The binder, a nanobody, covers a largely nonpolar patch of loops and a short helical stretch on a phosphatidylethanolamine/phosphatidyl-N-methylethanolamine N-methyltransferase from Hyphomicrobiales. All structures and binding effects here are computed, not measured.

Target sequence: MSSIEKRKLKALVADEVRFLRSWMGRPLTTGAVSPSGKALTKLMASFVDPGDKLPVVELGPGTGVVTQALLERGVAPGRIISIEFNPEFCTLLQRRFPGVRIVEGDAYGFSTTLKGWVDGPVSAVVSSLPLFTRPPEMRRKLIVDALDRMPAGRPFIQFSYALVPPVPAETGRFSVEHTNWVVMNLPPARVWIYRKTA

Starting nanobody: QVQLVESGGGLVQAGGSLRLSCAASGSLSNVLQMGWYRQAPGKQRELVAAIDTKGSTLYADSVKGRFTISRDNAKNTVYLQMNSLKPGDTAVYYCNLWKYRGEGLFGYWGQGTQVTVSS

A model of the two together, with the target as the first chain:
């Protein structure tokens, strides 16, 4: 690769890193900058079964820090279908993760967006979406649509900085549980796990 | 463009009490939570307590049962009542606020107020 091509690639990556910081919803503070917690992304991936054959759907991967954690967990790239709305992130993800299927589309239109990509059940859904920026009914619809595509007991996995779940549990339909806080994040974050009841 | 003004720090004997206040002003739409962090010399900044706009709270284990966070939504002010203070509570206490701007989460910090607990 020529030195001109190397410089152009470095510039493209630097621009995408700056753009991705704002999209990923990371805190921007005066004088405070921290990388995403590796502990958080590893914790999210830990709820996914790498031995399962069913696909894993990822929502809003951004730069792919959780995508990377799924691969490090042992999830085969061909099982991962990532829905990303931003075309620049889609391009980045396709370069970073050959073999992972990147779907440019609206994650909140879950079933419509996945048409033709996933026809059957999924093993897990892993979400980096900032759910609290959307009305409660939209959050609920997304989680319900996702859980309806999964066998009972399989997880919808969501990180959040909030003190409450993005969608409350519904007796007879789905439960929600949470991990301990990942205190190395600023702010602290936790993982929320939704499961369909049998 | 959020400003946070802390008050109420100072020197107190072990076993004593202090009440910290933090008034928020500026662009206060889409606030997720406000809270208090502390940082002792040579240690990392740690969460003390957080409260959301509906009154749900979170406390660090080290202060649970001794500290109480509360909120006055009309004044955009949060309070930290600190009881049964110990020398280990000595730190700079920072008010903070987390809010969304679009899909991004943004954090804002006060300048900090010193709390010193003497034995």
């Amino acid at each position: 690769m020529s030195s001109i091509e190397k410089r152009k690639l470095k510039a493209l990556v630097a621009d995408e890193v700056r753009f991705l910081r704002s999209w990923m919803g990371r805190p921007l503070t005066t004088g405070a900058v921290s990388p995403s917690g590796k502990a958080l992304t590893k914790l999210m991936a830990s709820f996914v079964d790498p031995g399962d054959k069913l696909p894993v759907v990822e929502l809003g991967p951004g730069t792919g820090v959780v995508t990377q954690a799924l691969l490090e967990r042992g999830v085969a790239p061909g099982r991962i279908i990532s829905i990303e709305f931003n075309p620049e992130f889609c391009t980045l993800l396709q370069r970073r993760f050959p073999g992972v299927r990147i779907v440019e589309g609206d994650a909140y239109g879950f079933s419509t967006t996945l048409k033709g990509w996933v026809d059957g059940p999924v093993s897990a859904v892993v979400s980096s979406l900032p759910l609290f920026t959307r009305p409660p009914e939209m959050r609920r619809k997304l989680i319900v649509d996702a859980l309806d595509r999964m066998p009972a007991g399989r997880p919808f996995i969501q990180f959040s900085y909030a003190l409450v779940p993005p969608v409350p549990a519904e007796t007879g339909r789905f439960s929600v549980e949470h991990t301990n806080w990942v205190v190395m994040n600023l702010p602290p974050a936790r993982v929320w796990i939704y499961r369909k009841t049998a | 463009q959020v400003q946070l003004v802390e008050s109420g720090g100072g020197l107190v004997q072990a076993g004593g009490s202090l009440r910290l206040s933090c008034a928020a002003s500026g662009s206060l739409s889409n606030v997720l939570q406000m809270g208090w962090y502390r940082q002792a010399p040579g240690k990392q900044r740690e969460l003390v307590a957080a409260i959301d706009t509906k009154g749900s709270t979170l406390y660090a284990d080290s202060v649970k049962g001794r500290f109480t966070i509360s909120r006055d939504n009309a004044k955009n002010t949060v309070y930290l009542q600190m009881n049964s203070l110990k020398p280990g509570d000595t730190a700079v206490y920072y008010c903070n606020l987390w809010k969304y701007r679009g899909e991004g989460l943004f954090g804002y910090w006060g300048q900090g107020t010193q709390v010193t607990v003497s034995s």

Numbering runs sequentially along each chain, not by an antibody scheme. Every swap is in the binder, and each variant is compared with the reference, the best design so far.

## Variant 1

What follows from swapping serine 56 to threonine in CDR2 and phenylalanine 106 to glutamine in CDR3?

Prediction: Computed affinity increases, and this becomes the reference. The pose shifts. Ser56 only grazed the target's Leu163 and Val164, whereas threonine, with its extra methyl, packs against both. Phe106 had no steady contact, and glutamine brushes the target's Met24. Neither swap can be credited alone.

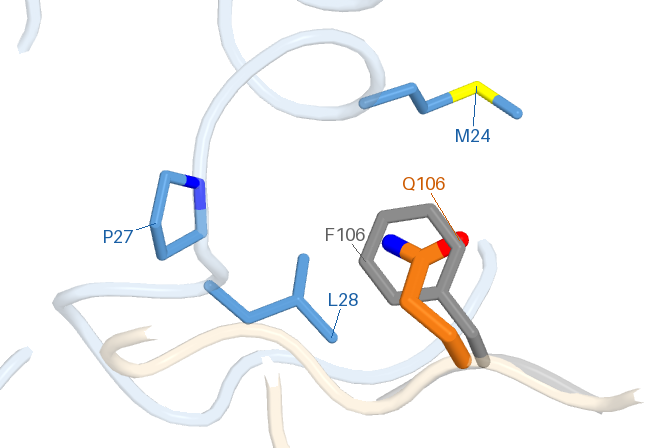
Phenylalanine 106 to glutamine, with the old side chain gray, the new one orange, and target Met24, Pro27 and Leu28 blue. Each close-up shows one of several predicted models, with close polar atoms joined by dashes; the text counts only contacts that most of the models share.

## Variant 2

How does aspartate 52 to tryptophan, in CDR2, fare?

Prediction: Modelled affinity decreases. Aspartate skimmed the target's Leu163 and Val164. Tryptophan packs on its Leu163 and Trp181 and hydrogen-bonds to its Tyr161 backbone, but the pose moves. The binder's Gln33 loses its own bond to that backbone, and its Thr56 and Leu58 leave Val164 and Leu163 respectively. Fresh contacts with the target's Val183 and Pro188 apparently do not compensate.

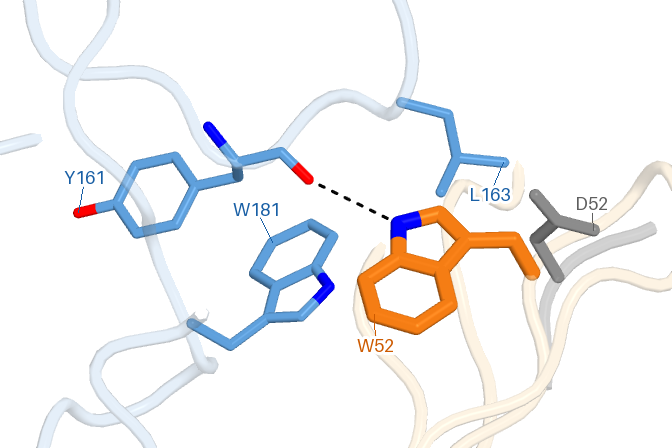
Aspartate 52 to tryptophan near target Tyr161, Leu163 and Trp181, with the old binder laid onto the new pose.

## Variant 3

What does leucine 105 to tyrosine do in CDR3?

Prediction: Expected affinity decreases sharply. Leucine lies against the target's Tyr161 and Pro187, while the variant has no reliable placement. A rigid ring may fit this spot poorly.

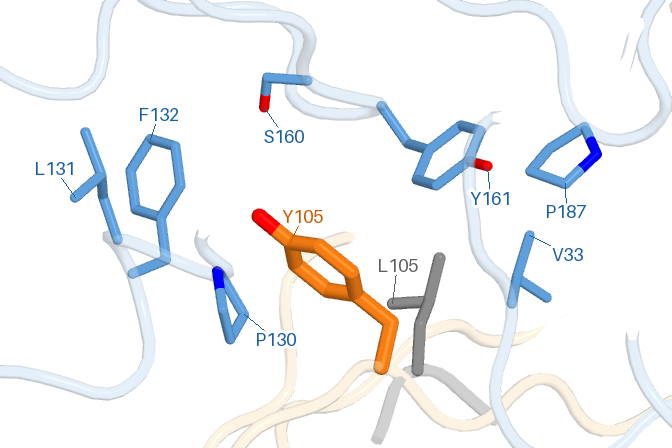
Leucine 105 to tyrosine near target Pro130, Tyr161 and Pro187.

## Variant 4

What about glycine 104 to arginine, also in CDR3?

Prediction: The swap increases predicted affinity and joins the reference. Glycine made no lasting contact, whereas arginine, in a shifted pose, lightly touches the target's Asp15 and Phe19. Attraction to the aspartate could help, though no salt bridge appears.

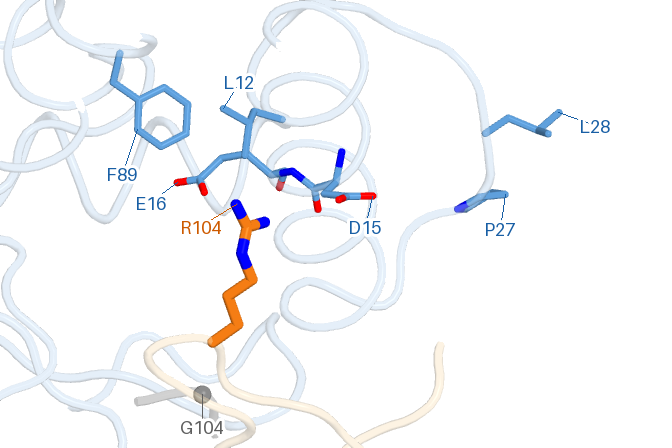
Glycine 104 to arginine near target Leu12, Asp15 and Glu16.

## Variant 5

How do leucine 58 to glutamine, in CDR2, and arginine 104 to asparagine act together?

Prediction: There is a large decrease in computed affinity, and the pose is uncertain. The binder's Leu58 packed on the target's Leu163 and Trp181, nonpolar partners ill suited to an amide. Arginine's reach toward the target's Asp15 also goes, so either swap could be responsible.

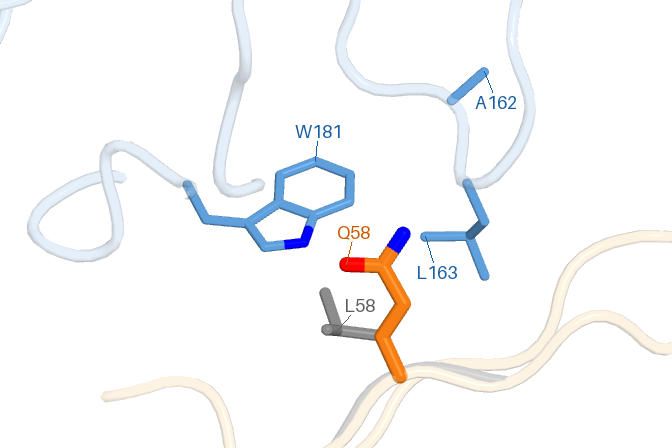
Leucine 58 to glutamine near target Leu163 and Trp181, with the variant laid onto the earlier pose.

## Variant 6

What if CDR2 takes both threonine 56 to glycine and leucine 58 to isoleucine?

Prediction: Modelled affinity decreases steeply, with no dependable pose. Glycine removes the side chain covering the target's Leu163 and Val164, and isoleucine reshapes the one meeting its Leu163 and Trp181. Their effects cannot be separated.

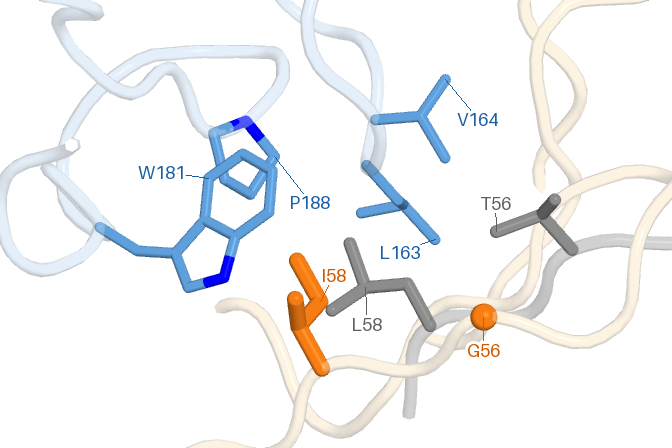
Threonine 56 to glycine and leucine 58 to isoleucine near target Leu163, Val164 and Trp181.

## Variant 7

What comes of glutamate 103 to isoleucine with leucine 105 to aspartate, both in CDR3?

Prediction: Expected affinity decreases greatly, and no trustworthy complex emerges. Glutamate packed on the target's Pro130 and formed a salt bridge with its Arg134, which isoleucine cannot do. Aspartate brings charge where leucine met the target's Tyr161 and Pro187. Either change could be costly.

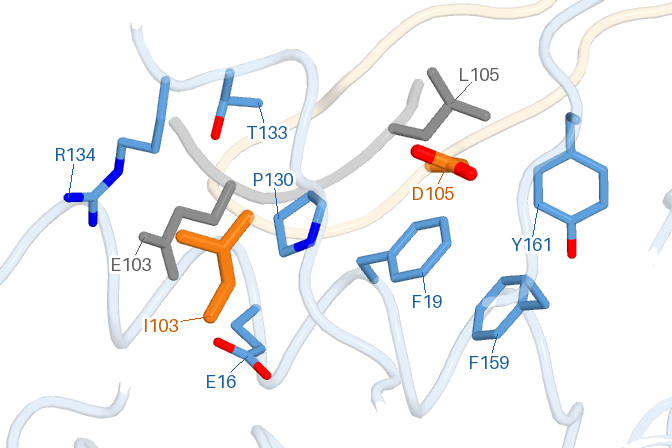
Glutamate 103 to isoleucine and leucine 105 to aspartate near target Pro130, Arg134 and Tyr161.

## Variant 8

How does leucine 105 to tyrosine behave now that the binder carries Arg104?

Prediction: Again, predicted affinity decreases sharply. Tyrosine keeps leucine's partners, the target's Tyr161 and Pro187, while the binder's Tyr37 and Tyr100 gain the target's Pro188 and Phe132 respectively. These contacts do not explain the loss.

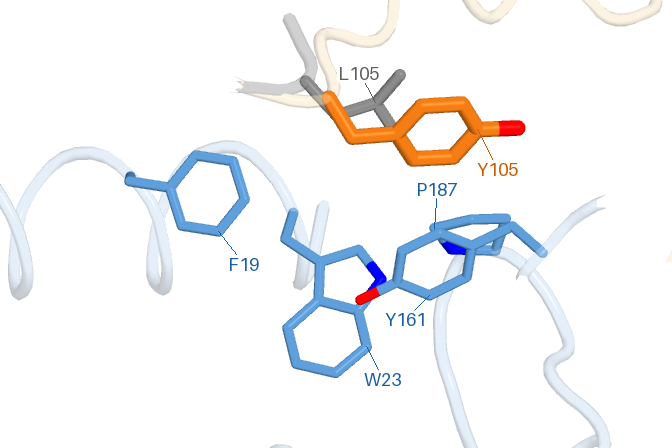
Leucine 105 to tyrosine near target Phe19, Trp23, Tyr161 and Pro187.

## Variant 9

What happens with threonine 57 to isoleucine, in CDR2, plus leucine 105 to lysine?

Prediction: The pair causes a large decrease in modelled affinity and leaves the pose unresolved. Threonine only grazed the target's Leu163. Placing a charge by its Tyr161 and Pro187 seems the likelier problem, although lysine is not tested alone.

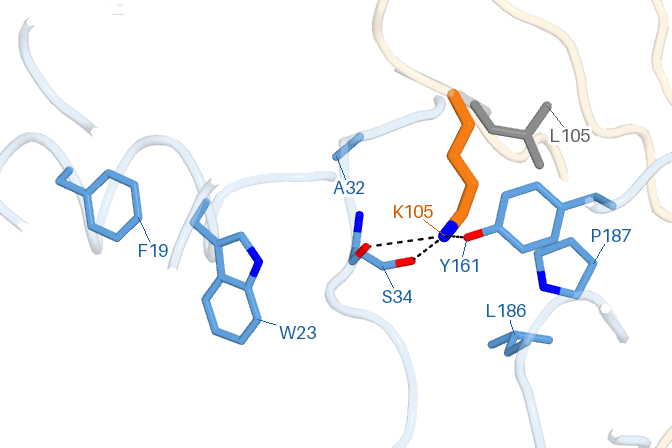
Leucine 105 to lysine near target Trp23, Tyr161 and Pro187.

## Variant 10

What is the effect of leucine 105 to phenylalanine?

Prediction: Computed affinity decreases heavily. Like leucine, the ring rests on the target's Tyr161 and Pro187, so the contacts offer no explanation. Phenylalanine lacks tyrosine's hydroxyl, which suggests that size or shape is at fault.

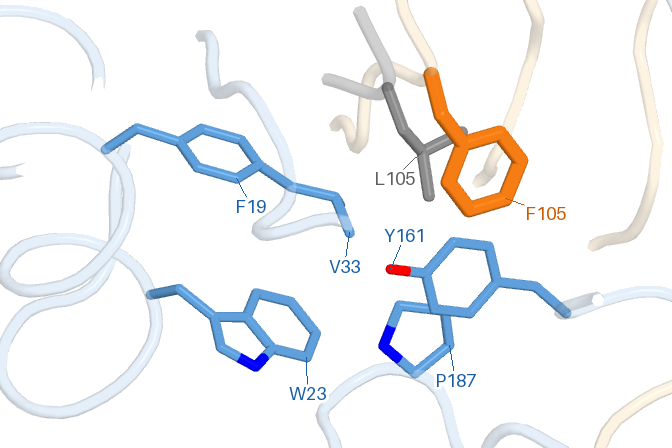
Leucine 105 to phenylalanine near target Trp23, Tyr161 and Pro187.

## Variant 11

And leucine 105 to histidine?

Prediction: Expected affinity decreases steeply, and the binder cannot be placed reliably. Histidine's ring is smaller but still flat, and also polar, plausibly a poor substitute for leucine against the target's Tyr161 and Pro187.

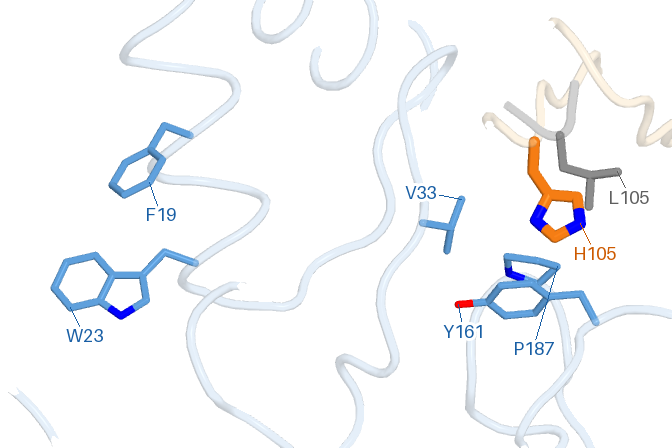
Leucine 105 to histidine near target Phe19, Tyr161 and Pro187.

## Variant 12

How does the interface respond to tyrosine 100 to tryptophan in CDR3?

Prediction: A large decrease in predicted affinity follows. Both rings pack on the target's Pro130 and Thr133, but the binder's Gln33 loses its hydrogen bond to the target's Tyr161 backbone. The bulkier ring may disturb how the binder sits.

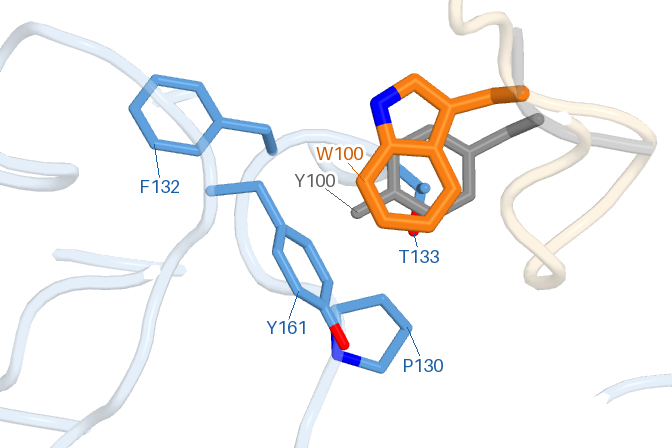
Tyrosine 100 to tryptophan near target Pro130, Phe132 and Thr133.

## Variant 13

What does leucine 58 to valine do?

Prediction: Modelled affinity decreases sharply. Valine still meets the target's Leu163 and Trp181, but Leu163 loses the binder's Thr56 and gains its Gln33. A shorter side chain, branched nearer the backbone, probably fills this nonpolar site less well.

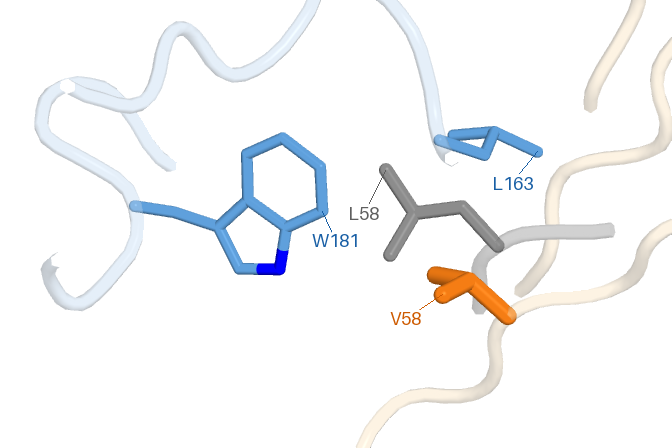
Leucine 58 to valine near target Leu163 and Trp181.

## Variant 14

How does leucine 32 to isoleucine, in CDR1, compare?

Prediction: Computed affinity decreases. Leucine spans the target's Phe132, Tyr161 and Ala162, while isoleucine retains only Tyr161. The two are equal in size, so the branch position seems to matter.

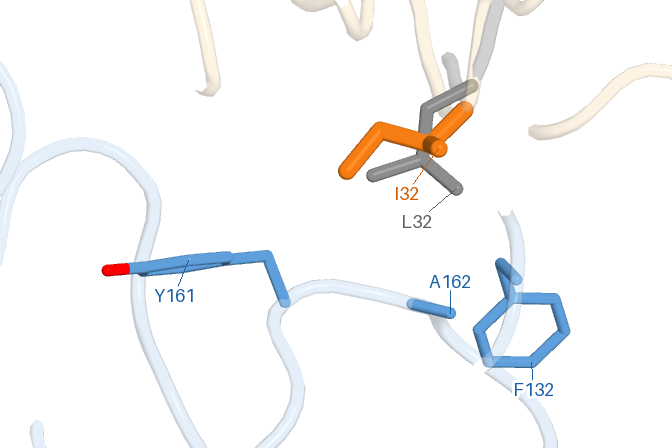
Leucine 32 to isoleucine near target Phe132, Tyr161 and Ala162.

## Variant 15

What results from leucine 105 to tryptophan?

Prediction: Expected affinity decreases greatly, with no credible pose. The double ring is probably too bulky and rigid to reproduce leucine's fit against the target's Tyr161 and Pro187.

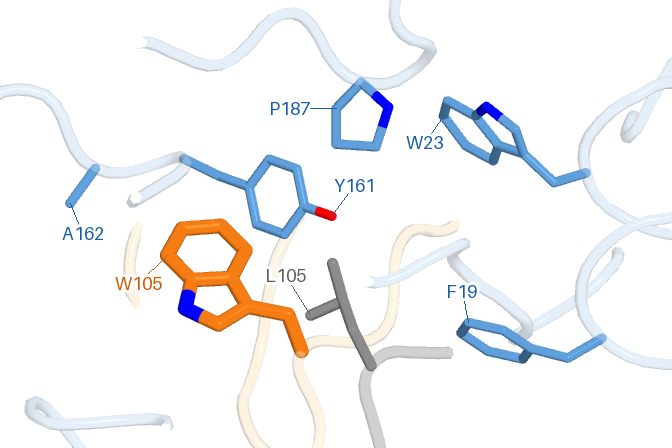
Leucine 105 to tryptophan near target Trp23, Tyr161 and Pro187.

## Variant 16

What about leucine 58 to asparagine together with arginine 104 to histidine?

Prediction: Together they decrease predicted affinity sharply and leave the placement in doubt. Asparagine offers little nonpolar surface to the target's Leu163 and Trp181, and histidine is shorter and less often charged than the arginine that brushed its Asp15 and Phe19. Neither swap is isolated.

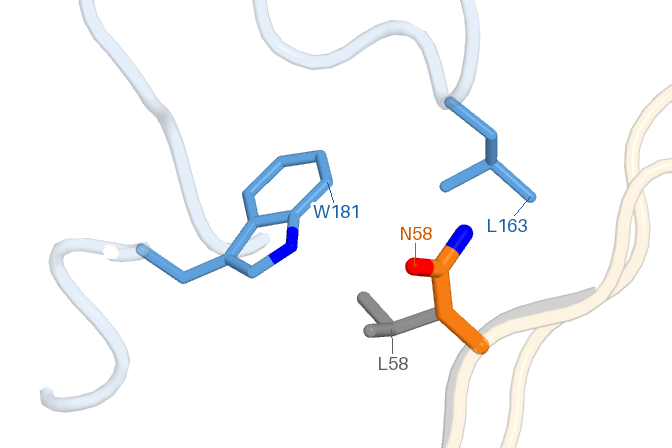
Leucine 58 to asparagine near target Leu163 and Trp181, with the variant laid onto the earlier pose.

## Variant 17

What does lysine 54 to glycine do in CDR2?

Prediction: Modelled affinity increases, making this the reference. Neither residue touches the target steadily, so contacts cannot account for the gain. Glycine might ease the loop's turn.

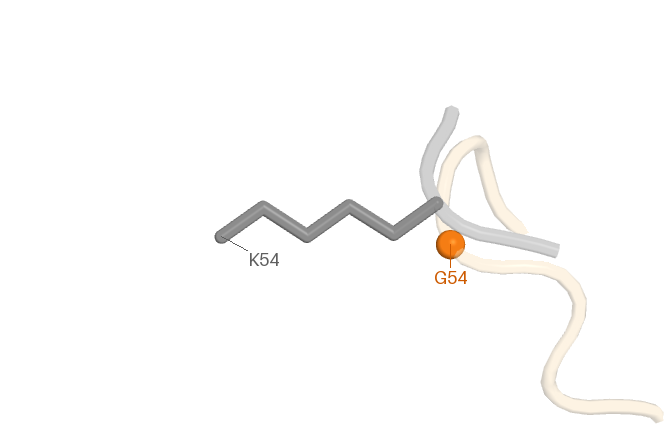
Lysine 54 to glycine, with no target residue close enough to draw.

## What this target wants

Variant 17 is the best design overall, carrying Gly54, Thr56, Arg104 and Gln106. Its predicted affinity is far above that of the starting nanobody, and its interface is modelled with confidence.

Final nanobody: QVQLVESGGGLVQAGGSLRLSCAASGSLSNVLQMGWYRQAPGKQRELVAAIDTGGTTLYADSVKGRFTISRDNAKNTVYLQMNSLKPGDTAVYYCNLWKYRGERLQGYWGQGTQVTVSS

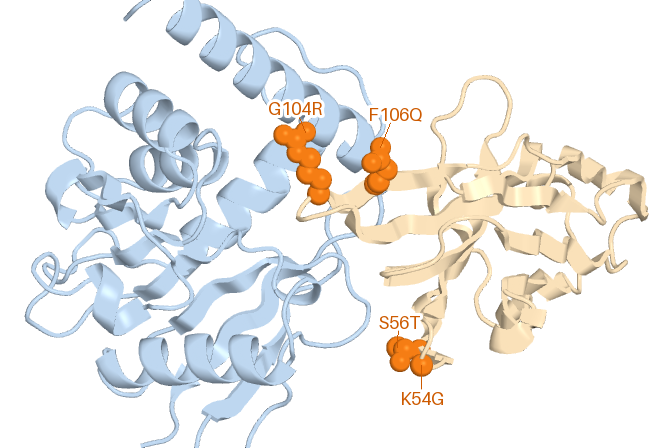
The final complex, with the target pale blue, the binder pale orange and the changed side chains as orange spheres.

The predictions favor leucine at three binder positions: 32 against the target's Phe132, Tyr161 and Ala162; 58 against its Leu163, Trp181 and Pro188; and 105 against its Tyr161 and Pro187. They also favor tyrosine at 100, over the target's Pro130 and Thr133, and keeping the binder's Gln33 bonded to the target's Tyr161 backbone. The binder's Glu103 pairs with the target's Arg134, and its Tyr37, Leu47 and Trp98 cover the target's Leu186 to Pro188, though none of these four is varied alone.

Computed gains come at the margins, from arginine at binder position 104, glycine at 54, and threonine at 56 together with glutamine at 106. The predictions argue against rings at 105, tryptophan at 52 or 100, isoleucine at 32 and valine at 58. Charges at 105 and amides at 58 also look unfavorable, on the weaker evidence of paired swaps.